# Fitting a two-helix minibinder to a bacterial acyl-CoA thioesterase

The starting design was a 67-residue minibinder, two helices joined by a short loop, with no reliably predicted way of sitting on its target, a bacterial acyl-CoA thioesterase. All structures and binding changes described here were computed, not measured.

Target: MKKTTKQASQRSPAERPDRTGPAADAFPRDQIPSIRRVMMPRDTNAFGTIFGGVILSEIDLAAAVEAHRHHAGRLVTVAMDGVVFRAPVHVGDCVSFYTETLRVGRTSVRVKIRVWAEARFSTGKEVFVTEAEATMVAVNESGEKVPLRPKGR

Starting binder: SEELYEVIQRVRERFKAEMQEKMEEFIEEGEEEGEDEEDTVLKFNSDVSFKSFKKYKAELERELAKV

Co-folded model of the target and the binder:
Amino acid sequence: MKKTTKQASQRSPAERPDRTGPAADAFPRDQIPSIRRVMMPRDTNAFGTIFGGVILSEIDLAAAVEAHRHHAGRLVTVAMDGVVFRAPVHVGDCVSFYTETLRVGRTSVRVKIRVWAEARFSTGKEVFVTEAEATMVAVNESGEKVPLRPKGR
Amino acid sequence: SEELYEVIQRVRERFKAEMQEKMEEFIEEGEEEGEDEEDTVLKFNSDVSFKSFKKYKAELERELAKV
């Protein structure tokens, strides 16, 4: 297929990655995200999209921001699950990381993170990028688990 | 301190370089299979970037503990 082999647009629908996610009307327009930032050229891949690792680093930070509502000390991420990227992110997109506390245990917090991108020049074209659940654990300086809250408080 | 900053930057740059190399390999495989670029990126981010990120975070924590 030497003449047209590089045209990837001819794929059958059954073989495409799952792009199904919440529609733009589910964008949480009235919520304040834990993180919102514009993606910079230095984080791009060869296609001009943003490396998923950059997004994952922000997800990790956003989870920590949410968990600090429950513990003022040191928190570490012990698990991150459910990560499926459903849309690419491009340079110049404004990316928002929304967080929600799912559970508060004795030493741990479970956080939901949802990631949306807005094209820089296109209002109303918000796309769902990915989501994750993370477990954050309170630790002392030796890395040992500690209660989220001091006893008797 | 300058040691903490240098450790963080060194590990971060190594991670970015690794991601660039893996992305280039992943793109070649996707083109051979006839996938479009967007689908390839979604697969890379879901399959490769997440695994590599976990390794990067563990490495960073390990290197910071030496300082």

Each step edited the current lead, the best design so far, and was compared with it. Edits always refer to the binder.

## Along the two helices

The first step combined Gln20Tyr in helix 1 with Asn45Gln and Phe53Asn in helix 2, and predicted binding was reduced. Neither version settled convincingly on the target, so contacts could not explain the difference. The starting design stayed.

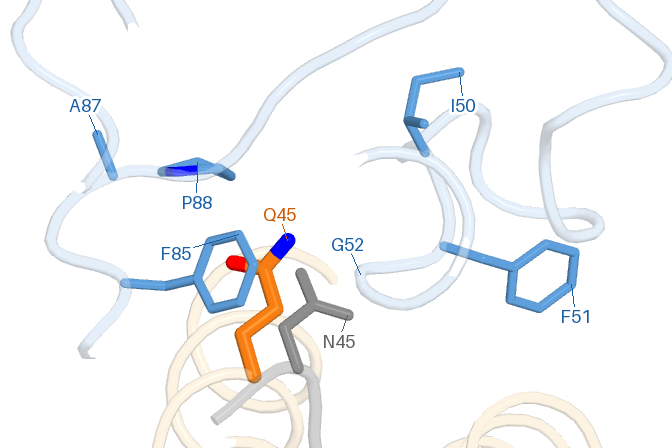
Asn45Gln near the target's Phe51, Gly52 and Phe85, with the old side chain gray, the new one orange and target residues blue. Dashes in these pictures mark polar contacts in a single prediction; a bond that most other predictions lack is treated as absent in the text.

Glu31Ser, late in helix 1, improved predicted binding and became the current lead. The binder now had a recognizable position, with helix 1 against the target's Phe47 and Gly53 and helix 2 reaching Phe85. Ser31 itself made no consistent contact, so the effect was probably indirect, perhaps through removing one charge from a very acidic stretch.

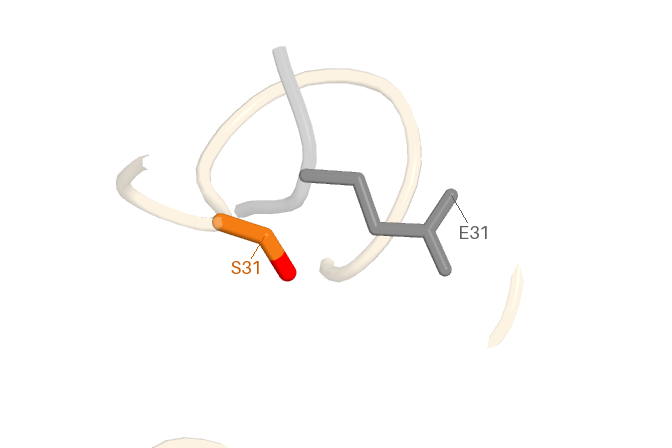
Glu31Ser, with the old binder laid onto the new pose and no target residue close enough to draw.

With Ser49Leu, in helix 2, predicted binding was essentially unchanged. Serine had rested on the target's Gly52, and leucine also reached Phe51, Gly53 and Leu56. The binder's Lys16 gained contact with Phe51, but its Phe15, Phe44 and Asn45 lost contacts with the same patch. These changes may have cancelled out, and the edit was not kept.

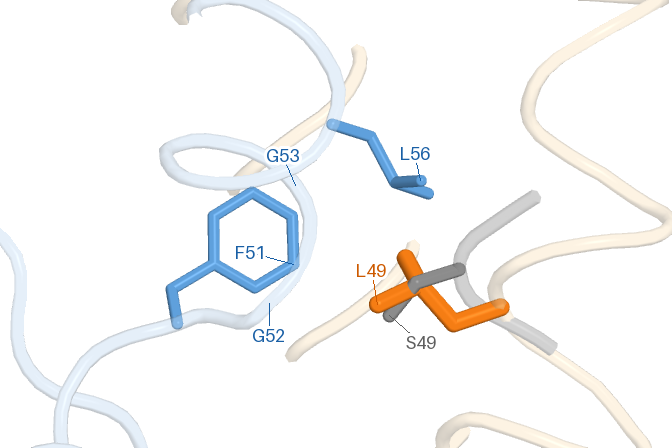
Ser49Leu beside the target's Phe51, Gly52, Gly53 and Leu56.

Next came Asp39Gly and Ser46Arg, both in helix 2. The modelled interaction got much weaker, and the binder no longer had a dependable position. Asp39 had lain against the target's Pro17 and formed a salt bridge with Arg19, while Ser46 had hydrogen-bonded to the backbone of Phe85. Glycine cannot form that bridge and tends to loosen helices, and arginine may be too bulky for serine's place. Either could have been responsible.

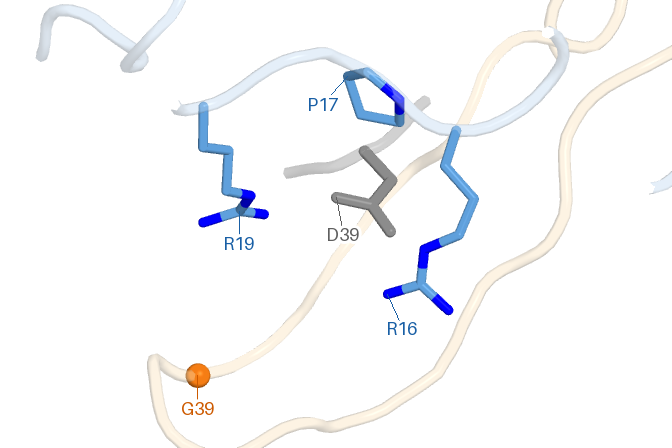
Asp39Gly near the target's Arg16, Pro17 and Arg19, with the variant laid onto the earlier design's pose.

Ile27Met, Glu32Lys and Tyr56Thr together lowered predicted affinity sharply, again leaving the binder's position uncertain. Ile27 had packed against the target's Phe47, whereas Glu32 had only brushed Arg11 and Glu15, and Tyr56 had grazed Ser57. A floppier side chain on Phe47 or a positive charge near Arg11 might have hurt, but the step could not separate the edits.

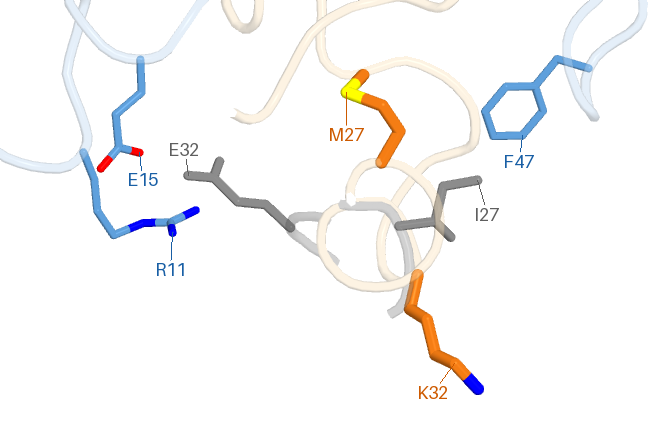
Glu32Lys and Ile27Met near the target's Arg11, Glu15 and Phe47, with the variant laid onto the earlier design's pose.

## Around the target's Gly53 and Leu56

Arg12Trp, Glu13Ala and Glu37Tyr were predicted to boost binding, and all three were carried forward. Arg12 had formed a salt bridge with the target's Asp43 but also sat near the like-charged Arg37. Tryptophan instead lay on Gly53, Val54 and Ser57, where glycine's lack of a side chain leaves room for a flat ring.

In helix 2, Tyr37 kept glutamate's contact with the target's Phe47 and added packing and a hydrogen bond with Thr49. Position 13 had no lasting contact before or after. The two aromatics are plausible sources of the gain, though neither was tested alone.

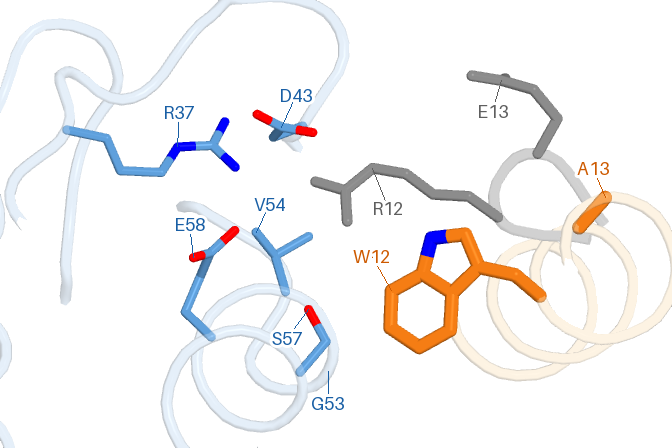
Arg12Trp and Glu13Ala near the target's Arg37, Asp43, Gly53, Val54 and Ser57.

Ser49Leu then returned alongside Phe50Val. Predicted affinity was higher, and the pair joined the current lead. Where serine had only skimmed the target's Gly53 and Leu56, leucine settled on Phe51, Gly52 and Leu56. Val50 kept phenylalanine's contacts with Leu56 and Val83 but gave up Met80. Leucine had made little difference earlier, so its value may depend on a smaller neighbor or on the intervening edits. Valine could also have helped by itself.

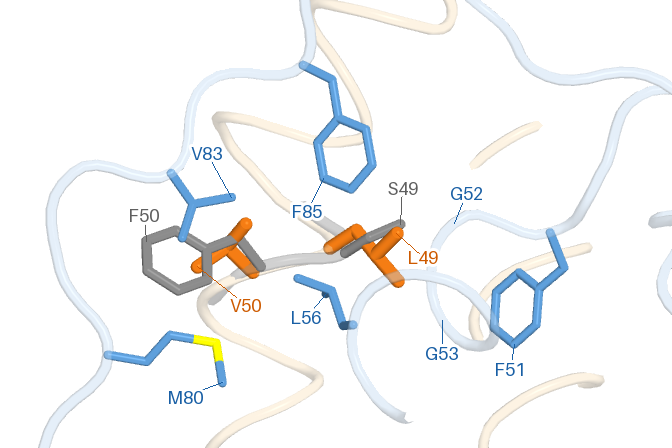
Phe50Val and Ser49Leu among the target's Phe51, Gly52, Leu56, Met80 and Val83.

Leu49Gln, made alone, weakened the modelled interaction. Glutamine touched the target's Gly52 and Gly53 and hydrogen-bonded to the Gly53 backbone, but lost Phe51 and Leu56. In this setting, covering those greasy side chains seemed to be worth more than the hydrogen bond and the new polar contacts that appeared elsewhere. Leucine stayed.

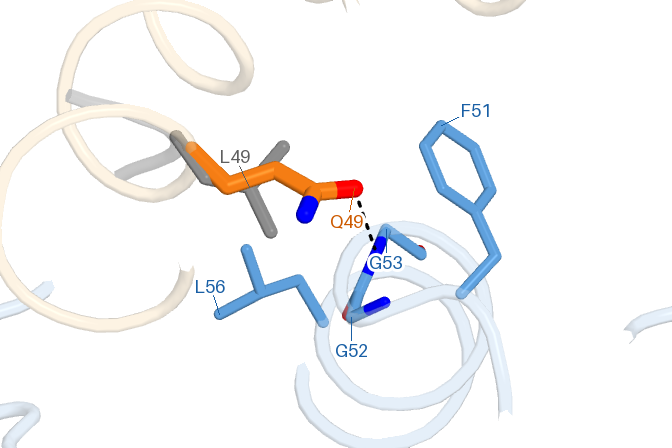
Leu49Gln against the target's Phe51, Gly52, Gly53 and Leu56.

## The target's loops and the Phe51 patch

A step combining Glu28Met, Leu42Ser and Lys54Asn greatly reduced predicted binding. Leu42, in helix 2, had nestled between the target's Pro17 and the loop from Phe85 to Pro88, which the small, polar serine hardly reached. Asn54 lost lysine's hydrogen bond to the target's Met80 backbone, and position 28 had no regular contact in either form. The lost leucine packing is a likely cause, though Lys54 may also have mattered.

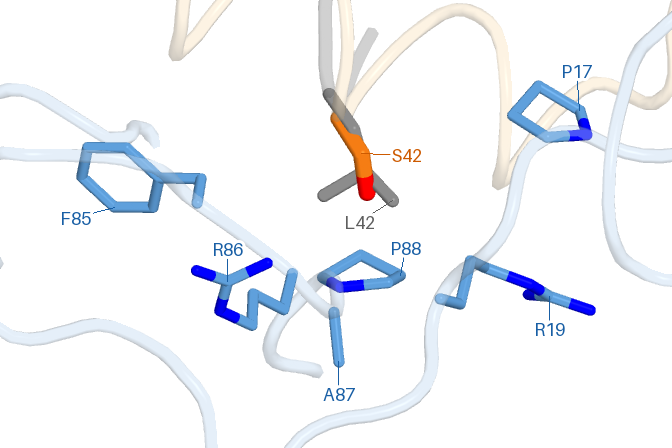
Leu42Ser near the target's Pro17, Arg19 and the Phe85 to Pro88 loop.

Glu35Arg, in the binder's loop, and Asn45Leu, in helix 2, were predicted to diminish binding severely. Glu35 had rested against the target's Arg11, while arginine left it and only grazed Glu15, as charge repulsion would suggest. Leu45 packed on the target's Phe85 just as asparagine had. The charge reversal is the more visible suspect, although leucine cannot be cleared.

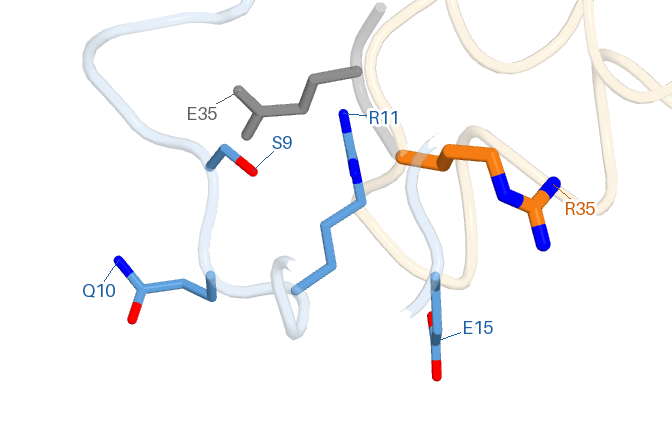
Glu35Arg near the target's Ser9, Gln10, Arg11 and Glu15.

Trp12Arg and Tyr37Glu restored two original residues, with Met23Tyr added, and predicted affinity was far lower. Arg12 held none of tryptophan's contacts with the target's Phe51, Gly53 and Val54. Glu37 scarcely reached the target's Phe47, which position 23 touched as either residue. This fitted the idea that the rings at 12 and 37 were useful, without showing how much each contributed.

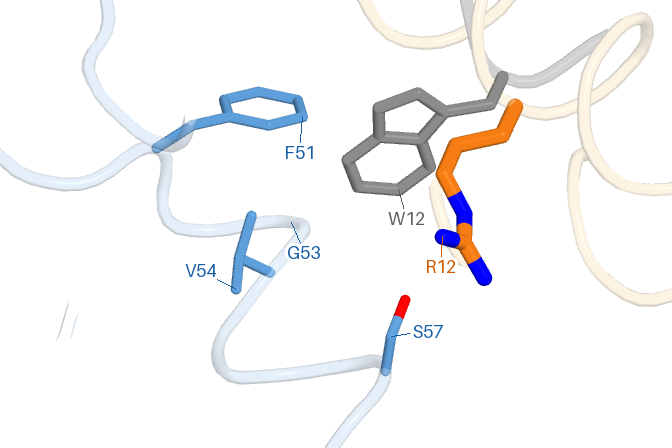
Trp12Arg beside the target's Phe51, Gly53, Val54 and Ser57.

The modelled interaction also got much weaker with Phe15Asn, Tyr37Leu and Glu38Gln. Phe15 had packed on the target's Phe51 and Tyr37 on Phe47, and neither replacement kept a stable contact. Gln38 made only glancing contact with the target's Pro88, where glutamate had packed. Leucine's failure to reach Phe47 suggests that position 37 needs reach or a flat face as well as hydrophobicity.

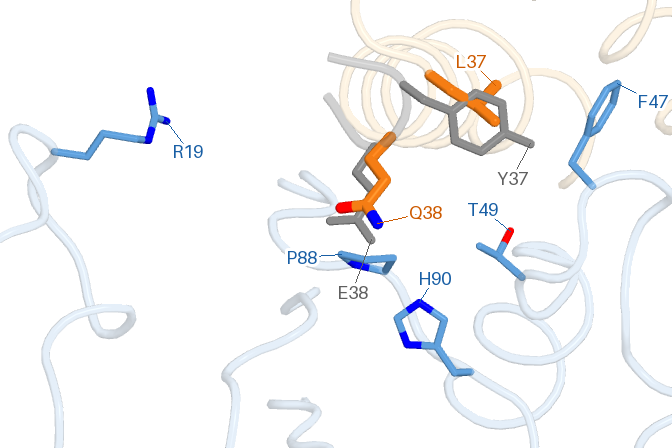
Glu38Gln and Tyr37Leu near the target's Arg19, Phe47, Thr49, Pro88 and His90.

Ser46Ala with Leu49Thr reduced predicted binding. Alanine lacks the hydroxyl that had hydrogen-bonded to the target's Phe85 backbone. The shorter threonine kept only the target's Gly52, letting go of Phe51 and Leu56 as glutamine had. Both losses could have contributed, and the current lead stood.

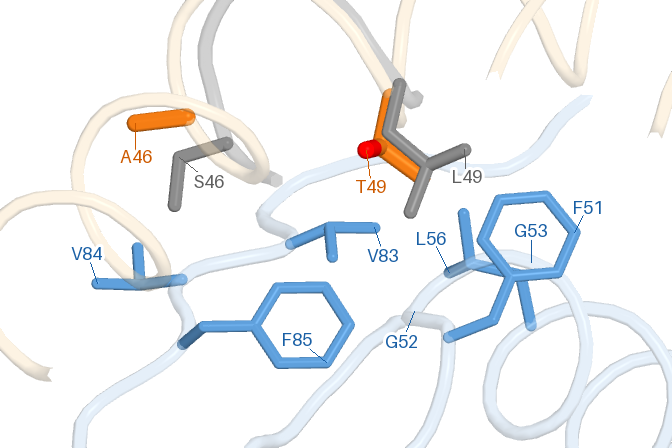
Leu49Thr and Ser46Ala near the target's Phe51, Gly52, Leu56 and Phe85.

Glu38Ala left predicted affinity about the same and was not adopted. Alanine lost contact with the target's Pro88, and the binder's Asp39 and Leu42 slipped off Pro17, so these contacts appeared dispensable. By inference, the large drop with Phe15Asn, Tyr37Leu and Glu38Gln owed more to the missing aromatics than to position 38.

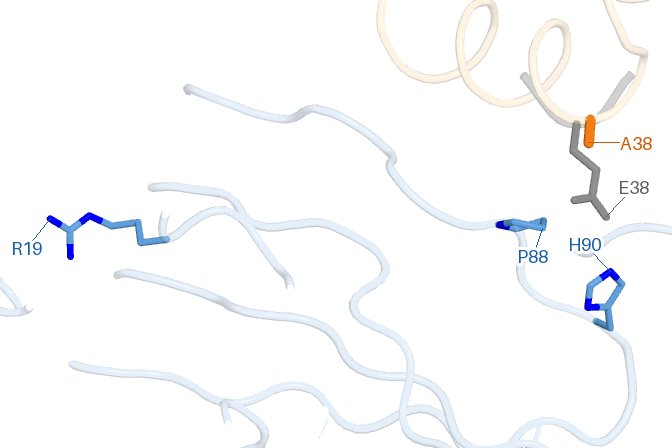
Glu38Ala near the target's Arg19, Pro88 and His90.

## The target's Arg11 and the face of helix 2

Met19Gln, Thr40Ile and Lys43Glu strengthened the modelled interaction and became part of the current lead. Lys43 had been in light contact with the target's Glu15 and Pro17. Glutamate instead formed a salt bridge with Arg11, as did the binder's Glu33. Ile40 just brushed Arg11, where threonine had no steady partner, and Gln19 packed on the target's Phe51 as methionine had. Better charge pairing is the likeliest explanation, though it was not isolated.

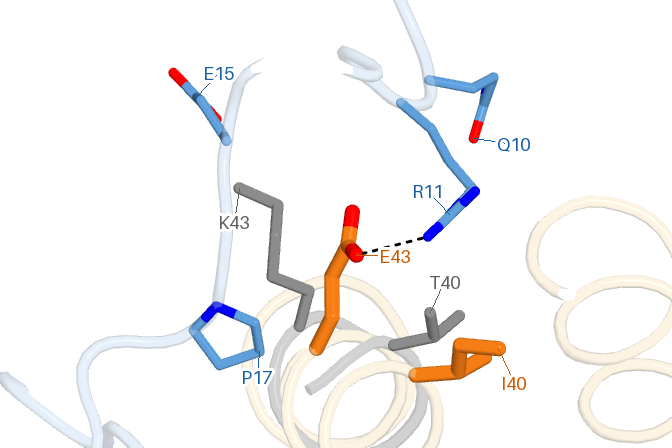
Lys43Glu and Thr40Ile near the target's Gln10, Arg11, Glu15 and Pro17.

Predicted binding fell steeply with Gln20Asn, Glu33Arg and Phe53His. The shorter Asn20 lost glutamine's hydrogen bond to the target's Ala46 backbone, and Arg33 gave up the salt bridge with Arg11. His53 kept the target's Leu56 but not Ser57, and the binder's Lys54 lost its bond to Met80. With so many sites disturbed, no single edit could be blamed.

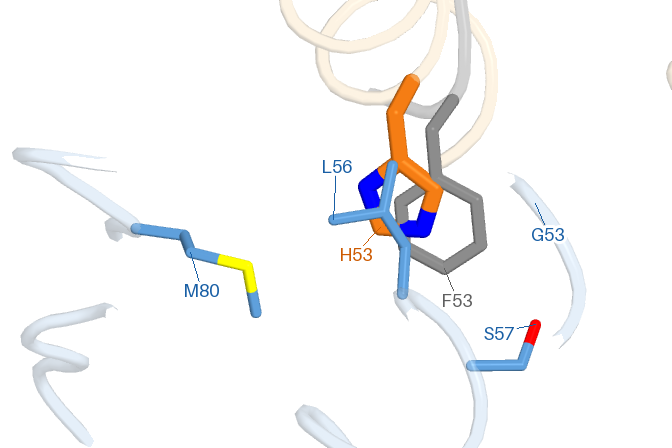
Phe53His beside the target's Gly53, Leu56, Ser57 and Met80.

Leu42Phe alone made predicted affinity much lower. The ring still touched the target's Arg19, Arg86, Ala87 and Pro88 but lost Pro17 and Phe85. Farther away, the binder's Gln20 lost its hydrogen bond to Ala46, hinting that the extra bulk had shifted the binder. Taken with the serine variant, this suggests a site suited to leucine's size and shape.

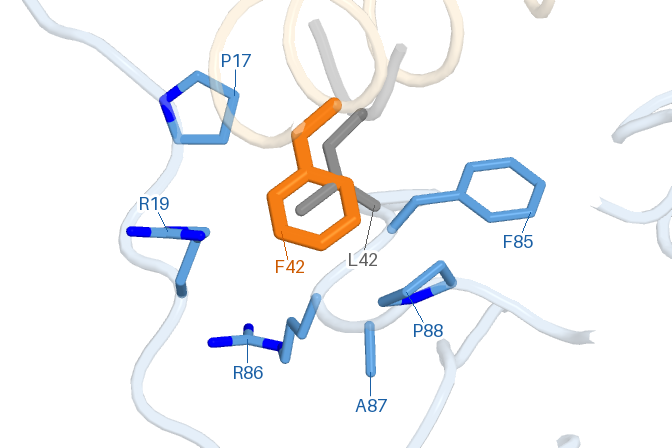
Leu42Phe among the target's Pro17, Arg19, Phe85, Arg86, Ala87 and Pro88.

## What the predictions favor on this target

The best design overall carried Arg12Trp, Glu13Ala, Met19Gln, Glu31Ser, Glu37Tyr, Thr40Ile, Lys43Glu, Ser49Leu and Phe50Val. Its predicted binding was greatly improved over the start, and its interface was modelled with confidence.

Final binder: SEELYEVIQRVWARFKAEQQEKMEEFIEEGSEEGEDYEDIVLEFNSDVLVKSFKKYKAELERELAKV

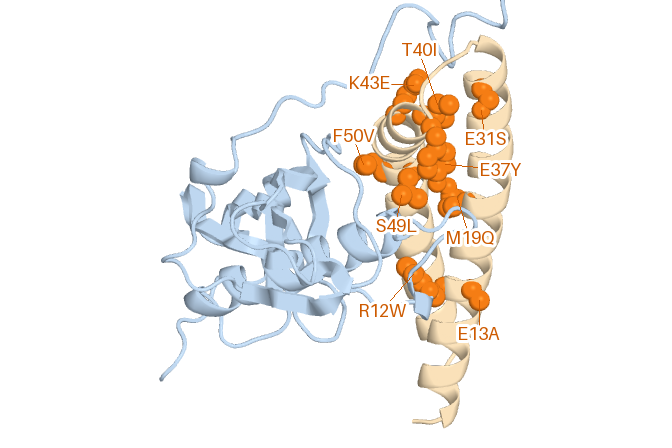
The whole final complex, with the target pale blue, the binder pale orange and side chains that differ from the start shown as orange spheres.

The predictions favor well-fitted leucines on helix 2, and single edits support both: Leu42 against the target's Phe85 to Pro88 loop, and Leu49 over Phe51, Gly52 and Leu56, here with Val50 beside it. On evidence from combined edits, they also favor aromatics at binder positions 12 and 15 for the target's Phe51 patch, and tyrosine at 37, alongside Ile27, for Phe47.

Around that core, the favored design placed acidic residues at 33, 35 and 43 facing the target's Arg11, and Asp39 facing Arg19. Its Gln20, Ser46 and Lys54 hydrogen-bonded to exposed target backbone. Position 38 tolerated alanine, and position 31 did better as serine than glutamate despite making no steady contact.

The predictions argue against a bulky ring at binder position 42 and against trading Leu49 for glutamine. Less directly, they warn against a small polar residue at 42, removing the interface aromatics, shortening the backbone-bonding side chains, and placing positive charge near the target's Arg11.